Q: The target is a globin from Arcobacteraceae: MDYKISKTTFGEKPHFELPKPLFYKELGEKGLVELFNKFYDLLVESDISNFFPQDEKELAKVKAHNVKFFIEACGGPKYYSEEVGHFDMMKAHEPFSITEKARTEWLGCMQEVLKDVKISEEAKKSFWEYLEKFSKHTVNVDTGIKLPEDIVKV

The starting nanobody, numbered sequentially along its chain, is: QVQLQESGGGLVQPGGSLRLSCAASGFTFSDYYMYWVRQAPGEGREWVSVINRDGGRTYYADSVKGRFTIARDNVKNTLYLLMDSLKSDDTAVYYCAAQKYPNIFPPGLLHWGQGTQVTVSS

Structure prediction before any mutation:
Amino acid sequence: MDYKISKTTFGEKPHFELPKPLFYKELGEKGLVELFNKFYDLLVESDISNFFPQDEKELAKVKAHNVKFFIEACGGPKYYSEEVGHFDMMKAHEPFSITEKARTEWLGCMQEVLKDVKISEEAKKSFWEYLEKFSKHTVNVDTGIKLPEDIVKV
Amino acid sequence: QVQLQESGGGLVQPGGSLRLSCAASGFTFSDYYMYWVRQAPGEGREWVSVINRDGGRTYYADSVKGRFTIARDNVKNTLYLLMDSLKSDDTAVYYCAAQKYPNIFPPGLLHWGQGTQVTVSS
């Protein structure tokens, strides 16, 4: 089970497909919630832990909020867009310094929690390819040019 | 707890100007990225502008570039939106919002104010 992570070329916006409906069909809403609970528990212990709250109550709110995005992306109820509207995801990241190292650590944590999920390889591959390509859109720092207080080192 | 209170909204004619303010309390204001977001009747929320922690970097939606200016005063714990050359399609409830953590993907949880109504009408 090989989860590919290809290096982001600064400024690239690769085309991506949403996860196939079979991912949400096999995992379900409850399964997605459980997956993301484990994922964020791993993230707060990772090299990018400073991107997330350490307080358990704040983290629970972040988990509940963020999973709505992925439930919708995977073909579930439209919880996220009904709350957020036409919020441009890429522009929302512009004030934060997101490096390729941070993307790679985030993907690494997701890879670890996906390995234990008991769904088809086709479903896992579909979700992984979506995350791997779409996360490249969030990288907004050329690793040769560092911004002062907004740089996050991995 | 994060507390945000907007003010300065009102009725203005097309081409007019307004200054919105957002008073912040209950947190270390200078640790947060601050946003203006608007919501027109029957529509979802639309990102308007964002400013980083020290005010050194600002970003604007294409629809407001050149007309709106975001600013912050970290001594007074206040966020501003200076709106010039207002148009009828700028009519909306304007919210300030605060975010400490980037979250990477999707964007992090925002803390919202109560909103202030801006109406641009002749």
């Amino acid at each position: 089970m090989d989860y590919k992570i290809s290096k982001t070329t600064f400024g690239e916006k690769p085309h991506f497909e949403l996860p196939k409906p079979l991912f949400y069909k096999e995992l379900g809403e409850k399964g997605l919630v459980e997956l993301f609970n484990k994922f964020y528990d791993l993230l707060v212990e990772s090299d990018i832990s400073n991107f997330f709250p350490q307080d358990e109550k704040e983290l629970a709110k972040v988990k509940a909020h963020n999973v709505k995005f992925f439930i919708e992306a995977c073909g579930g109820p439209k919880y996220y867009s009904e709350e957020v509207g036409h919020f441009d995801m890429m522009k929302a990241h512009e004030p934060f310094s997101i490096t390729e190292k941070a993307r790679t650590e985030w993907l690494g944590c997701m890879q670890e929690v996906l390995k234990d999920v008991k769904i088809s390889e086709e479903a896992k591959k579909s979700f992984w390819e979506y995350l791997e390509k779409f996360s490249k859109h969030t990288v907004n720092v050329d690793t040769g040019i560092k911004l002062p207080e907004d740089i996050v080192k991995v | 707890q994060v507390q945000l209170q907007e003010s300065g909204g009102g009725l203005v004619q097309p081409g007019g100007s307004l200054r919105l303010s957002c008073a912040a309390s209950g947190f270390t204001f200078s640790d947060y990225y601050m946003y203006w977001v608007r919501q027109a009747p029957g529509e979802g929320r639309e990102w308007v502008s964002v400013i980083n922690r020290d005010g050194g970097r600002t970003y604007y939606a294409d629809s407001v570039k050149g007309r709106f200016t975001i600013a912050r005063d970290n001594v007074k714990n206040t966020l501003y939106l200076l709106m010039d050359s207002l148009k009828s399609d700028d009519t909306a409830v304007y919210y300030c919002a605060a975010q400490k953590y980037p979250n990477i993907f999707p964007p992090g949880l925002l803390h919202w104010g109560q909103g202030t109504q801006v109406t641009v009408s002749s």

A: All structures and binding outcomes here come from computation, not from measurement.

Q: What does I104L do in the binder's CDR3?

A: Predicted binding is about the same, so the starting design remains the baseline. Like isoleucine, leucine rests against the target's Phe51, Ile98 and Trp106 and hydrogen-bonds to His93 through its backbone. This hydrophobic site seems to accept either branching pattern.

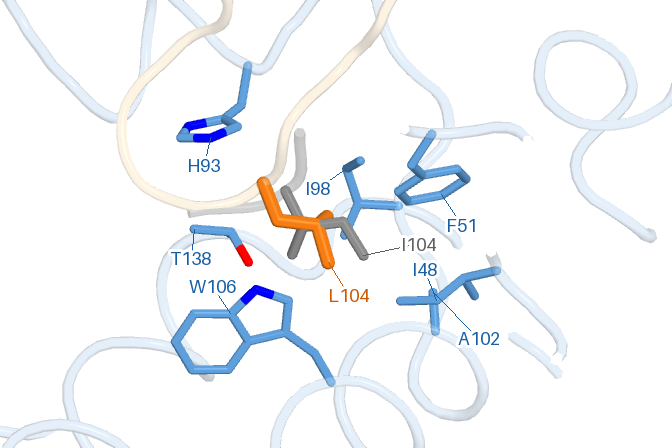
I104L is shown with the old side chain gray, the new one orange and target residues, including Phe51, Ile98 and Trp106, blue. In every panel, a dashed line is a polar contact in that particular model; the discussion ignores those that don't recur across predictions.

Q: What about Y33K in CDR1, with F105Y and P106E in CDR3?

A: The modelled interaction gets far weaker, and no reliable pose emerges. In the baseline, the binder's Tyr33 lies on the target's Pro95 and Phe96, while the two CDR3 residues meet the target's Phe69 and Phe70. Bringing charges to such nonpolar surfaces may be costly, but no single change can be blamed.

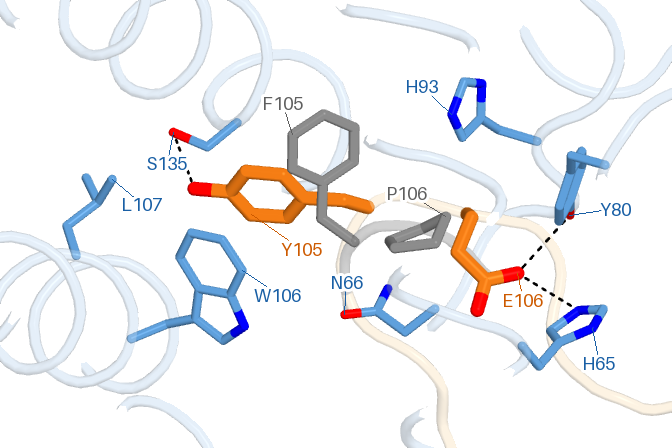
F105Y and P106E are shown with target residues including Asn66, Tyr80 and Trp106.

Q: And D54N in CDR2, with Y101I and P107H in CDR3?

A: This design is predicted to bind far more weakly, and cannot be placed with confidence. Neutralizing the binder's Asp54 might ease repulsion from the target's Glu149. However, the round also removes an aromatic ring from the target's Phe51, Phe52 and Pro53, and replaces a compact proline beside its Met89, Ala92 and His93.

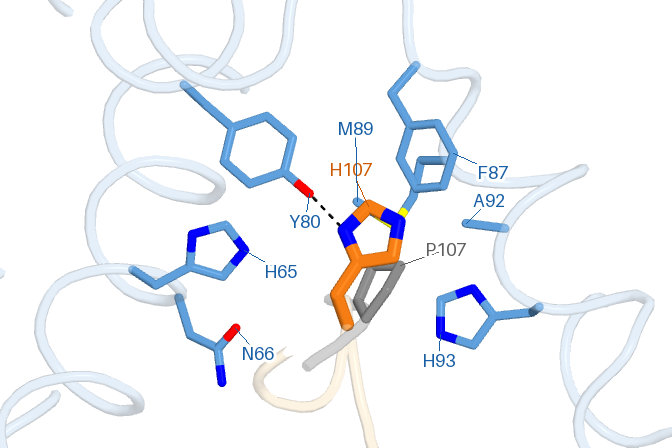
P107H is shown with target residues including Met89, Ala92 and His93.

Q: How do Y33N, R57K and Q99L fare, one in each CDR?

A: Together they are predicted to improve binding greatly, and this becomes the baseline. The binder's Asn33 stays against the target's Pro95 and Phe96 without tyrosine's hydrogen bond, and its Lys57 gives up arginine's salt bridge to the target's Asp150. Leucine meets the target's Phe96 as glutamine does, but may suit that ring better because it is nonpolar. The binder's framework Arg45 also gains contacts with the target's Val84 and Phe87. The credit belongs to the set.

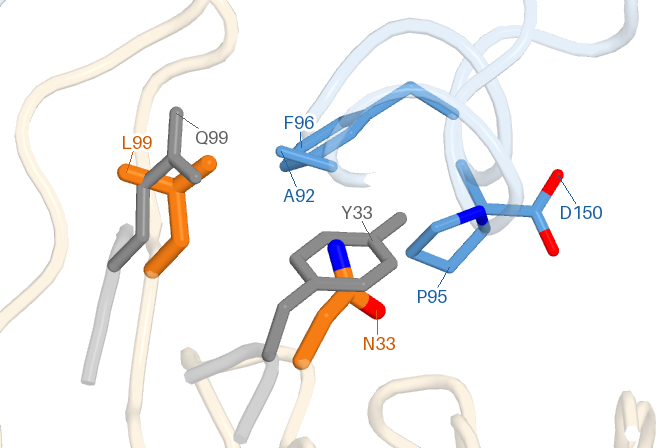
Y33N and Q99L are shown with the target's Ala92, Pro95, Phe96 and Asp150.

Q: What comes of Y35F in CDR1, plus F105Y and L109V in CDR3?

A: They are predicted to impair binding and are dropped. Without its hydroxyl, binder position 35 loses a hydrogen bond to the backbone of the target's Ala92. Tyrosine at 105 loses phenylalanine's contacts with the target's Phe70, Trp106, Tyr130 and Leu131, while valine at 109 still reaches the target's His65. Either loss could contribute.

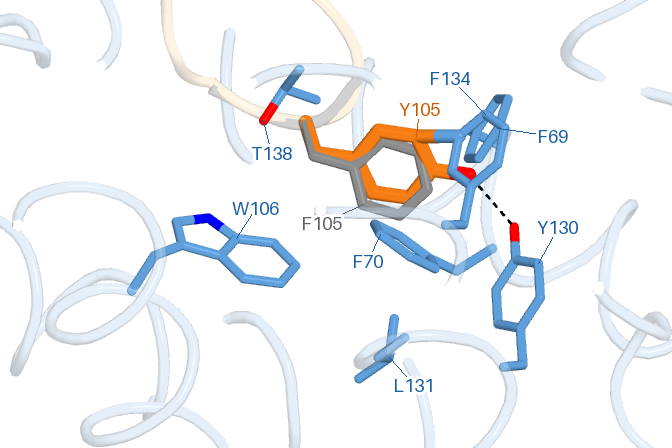
F105Y is shown with target residues including Phe69, Phe70 and Trp106.

Q: Suppose CDR3 takes K100R, Y101K and I104V?

A: The modelled interaction becomes much weaker, with no dependable pose. The binder's Lys100 only grazes the target's Phe96, whereas Tyr101 and Ile104 both press on the target's Phe51. Trading a ring for a charge and shortening the isoleucine could each erode that hydrophobic contact.

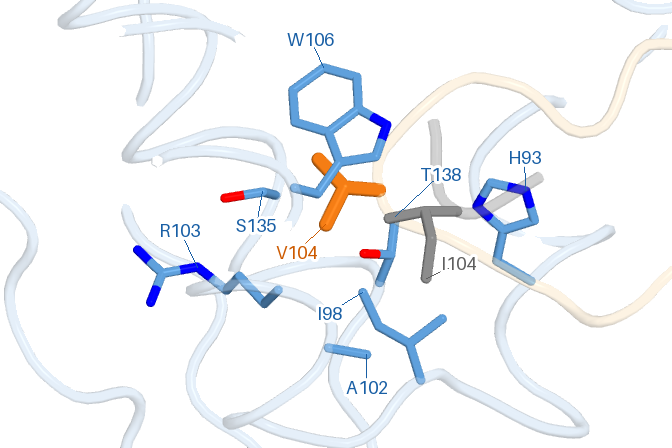
I104V is shown with target residues including Ile98, Ala102 and Trp106.

Q: What does N103D do alone, in the same loop?

A: The design is predicted to bind more tightly and becomes the baseline. Aspartate keeps asparagine's backbone hydrogen bond to the target's Phe51 and its contact with Phe52. It adds hydrogen bonds to the target's Tyr40 and Asn66, and takes over the backbone bond to His93 from the binder's Ile104. A carboxylate is a good acceptor for hydroxyl and amide donors, which plausibly explains the gain.

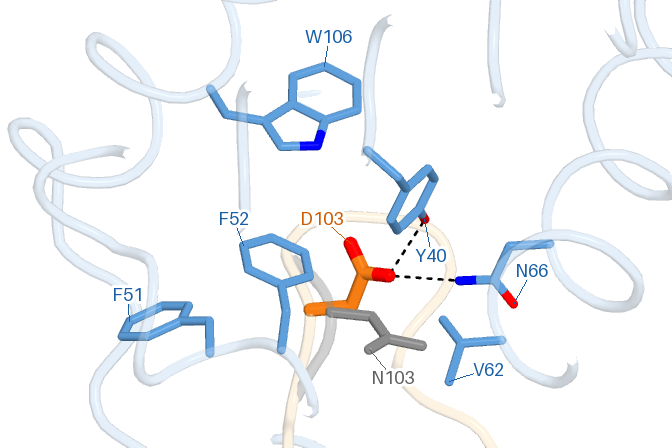
N103D is shown with target residues including Tyr40, Phe52 and Asn66.

Q: What about Y101N, I104Y and L109M, all in CDR3?

A: These are predicted to impair binding severely, leaving no trustworthy pose. The binder's Ile104 now sits among the target's Ile48, Phe51, Ala102 and Trp106, where tyrosine may be too bulky. The ring at binder position 101 goes too, and the leucine beside the target's Lys61 and His65 is replaced, so the causes cannot be separated.

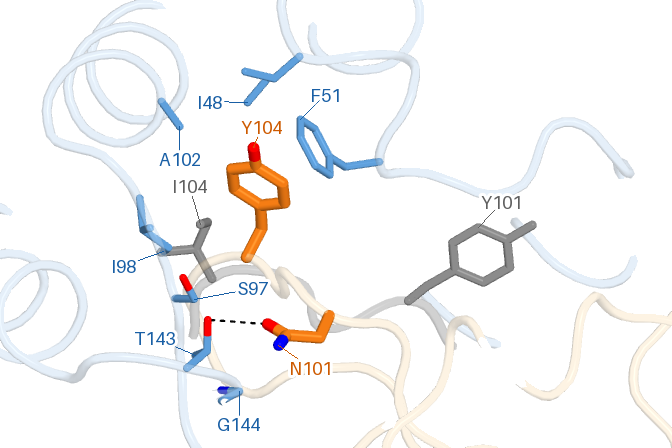
I104Y and Y101N are shown with target residues including Ile48, Phe51 and Ala102.

Q: How does P106H fare?

A: It makes the modelled interaction far weaker. Histidine keeps proline's contacts with the target's Asn66, Phe69, Phe70 and Tyr80 and reaches Met89, while its backbone hydrogen bond moves from Asn66 to His93. Some framework contacts with the target's Phe87 and Asp88 disappear. Proline's rigidity may hold the loop in a shape that seats the whole nanobody.

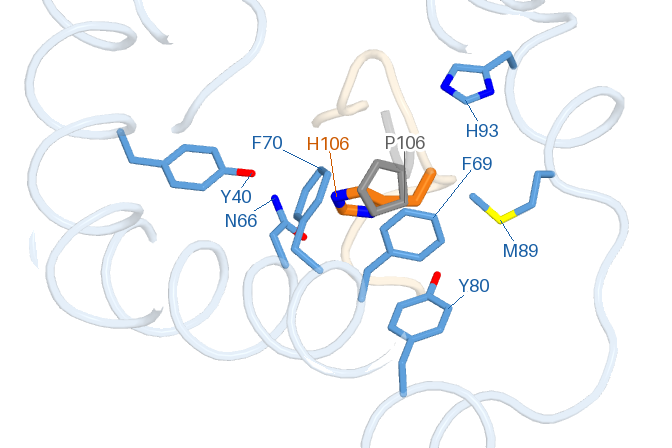
P106H is shown with target residues including Asn66, Phe69 and Tyr80.

Q: And D103P?

A: This variant is predicted to bind much more weakly. Proline has neither a carboxylate nor a backbone NH, and the hydrogen bonds to the target's Tyr40, Phe51, Asn66 and His93 all vanish. It lies against the target's Ala92, His93 and Phe96 instead, which suggests a rearranged loop.

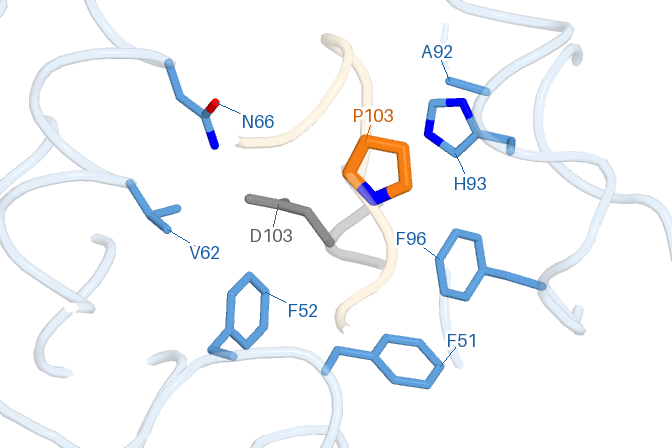
D103P is shown with target residues including Phe51, Asn66 and His93.

Q: What happens with F105H?

A: The modelled interaction is essentially unchanged, and the baseline keeps phenylalanine. Histidine still meets the target's Phe69, Phe70, Trp106 and Phe134, losing Thr138 but gaining a hydrogen bond to Tyr130. That bond may offset the cost of putting a more polar ring in an aromatic pocket.

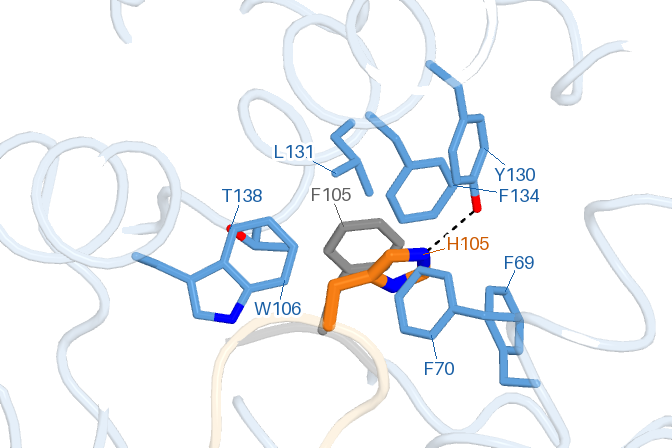
F105H is shown with target residues including Trp106, Tyr130 and Phe134.

Q: What if D103T, I104L and F105I come together?

A: Predicted binding stays about level, so they are not carried forward. Threonine loses the target's Tyr40 but keeps hydrogen bonds to Asn66 and the Phe51 backbone. Leucine still touches the target's Phe51 and Trp106, and isoleucine occupies phenylalanine's pocket. In this combination, at least, binder position 105 does not appear to need a ring.

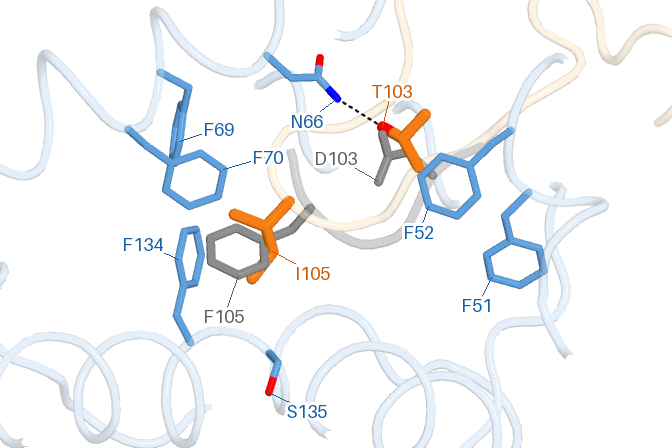
F105I and D103T are shown with target residues including Asn66, Phe69 and Phe134.

Q: What does P106I do?

A: It is predicted to impair binding heavily. Isoleucine stays against the target's Asn66, Phe69 and Phe70, but loses Tyr80 and the backbone hydrogen bond to Asn66. Framework contacts slip as well. Since a nonpolar replacement fares as poorly as histidine, proline's shape is probably what matters.

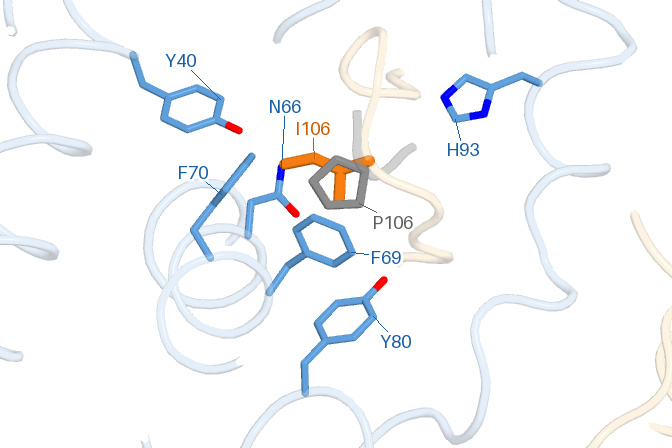
P106I is shown with target residues including Asn66, Phe70 and Tyr80.

Q: And L99N, near the start of CDR3?

A: The modelled interaction weakens sharply. Asparagine still touches the target's Phe96, but a polar amide is probably a poorer partner for that ring than leucine. The binder's Arg45 also lets go of the target's Val84 and Phe87.

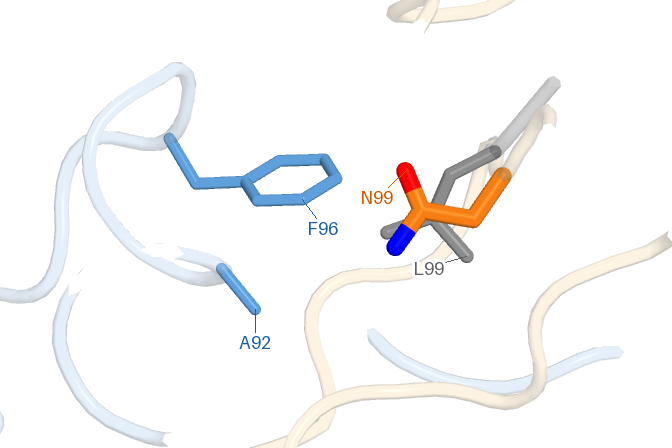
L99N is shown with the target's Ala92 and Phe96.

Q: What is the effect of Y101A?

A: The nanobody is predicted to bind far more weakly, and its placement becomes uncertain. A methyl group presumably cannot cover the target's Phe51, Phe52 and Pro53 as tyrosine does. This round isolates a position that earlier rounds alter only in combination.

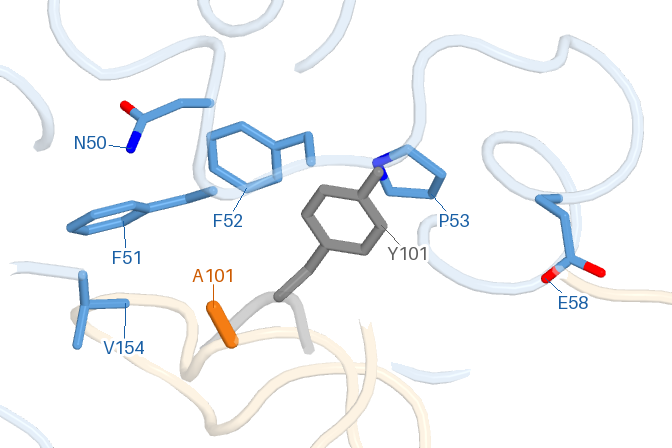
Y101A is shown with target residues including Phe51, Phe52 and Pro53.

Q: How about K100E, P102M and P106L?

A: The modelled interaction gets much weaker, with no credible pose to inspect. In the baseline, the binder's Pro102 nestles against the target's Phe51, Phe96 and Ile98 and makes a backbone hydrogen bond to His93. Removing both prolines may loosen CDR3, though the charge reversal could also play a part.

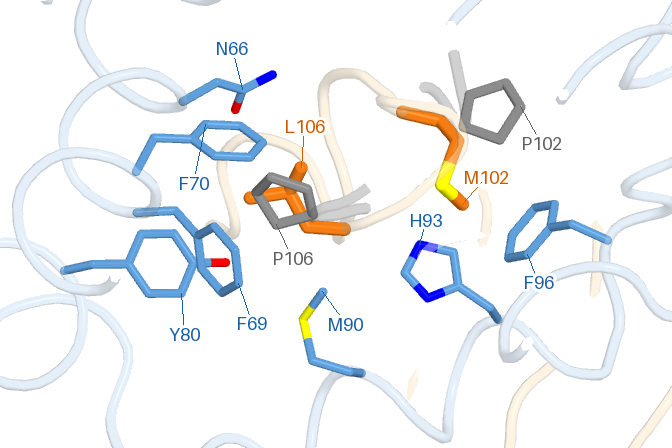
P106L and P102M are shown with target residues including Phe69, His93 and Phe96.

Q: What does Y101S give?

A: Serine is predicted to impair binding greatly. It only brushes the target's Phe51, Phe52 and Pro53, and the pose shifts. A hydroxyl on a short side chain seems to be no substitute for tyrosine's broad ring.

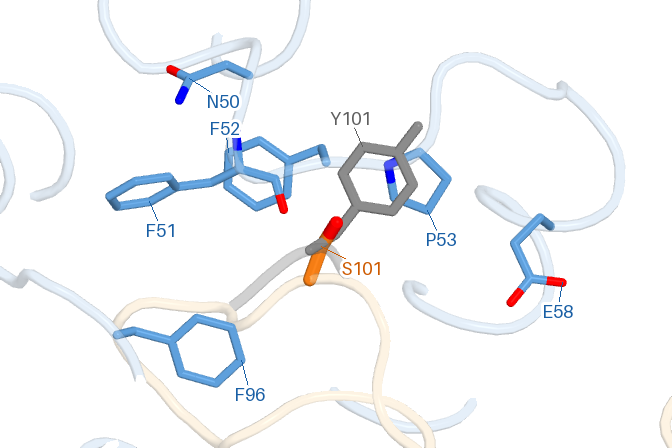
Y101S is shown with target residues including Phe51, Phe52 and Pro53.

Q: And L99Y?

A: This design is predicted to bind much more weakly. Tyrosine keeps the target's Phe96 and adds Ala92, so its own contacts do not explain the result. Its bulk may disturb the fit elsewhere, since the binder's Arg45 and Pro106 lose hydrogen bonds to the target's Val84 and Asn66, respectively.

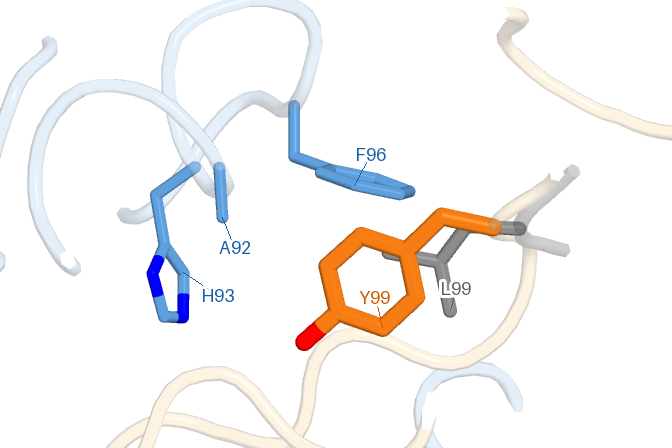
L99Y is shown with the target's Ala92, His93 and Phe96.

Q: Which design comes out best overall?

A: The one carrying Y33N, R57K, Q99L and N103D, which has a confidently modelled interface and is predicted to bind far more tightly than the start: QVQLQESGGGLVQPGGSLRLSCAASGFTFSDYNMYWVRQAPGEGREWVSVINRDGGKTYYADSVKGRFTIARDNVKNTLYLLMDSLKSDDTAVYYCAALKYPDIFPPGLLHWGQGTQVTVSS

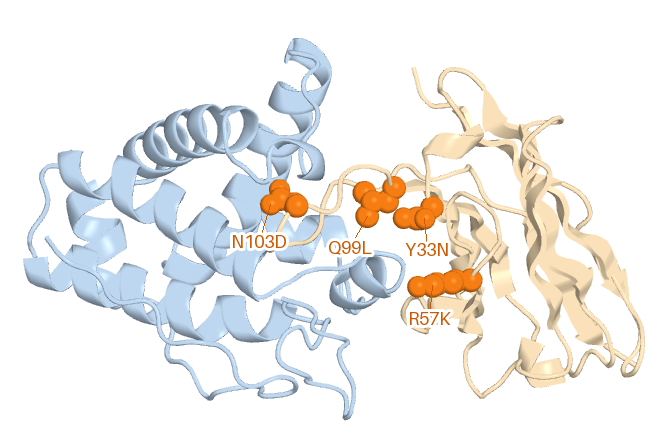
The whole final complex is shown with the target pale blue, the binder pale orange and the side chains that differ from the start as orange spheres.

Q: What does this target want from a binder?

A: The predictions favor a largely hydrophobic CDR3 fitted to the target's aromatic surfaces. On the binder, that means a mid-sized nonpolar leucine at 99, a broad ring at 101, a hydrogen-bond acceptor such as aspartate at 103 and proline at 106. There is more freedom at 104, which takes isoleucine or leucine, and at 105, which takes phenylalanine, histidine or, in combination, isoleucine. Outside that loop, the binder's Tyr35, Arg45 and Trp47 add support along the target's stretch from Val84 to Pro95.

The predictions disfavor small side chains at binder position 101, asparagine or tyrosine at 99, proline at 103 and replacing the proline at 106, even with a residue that touches more of the target.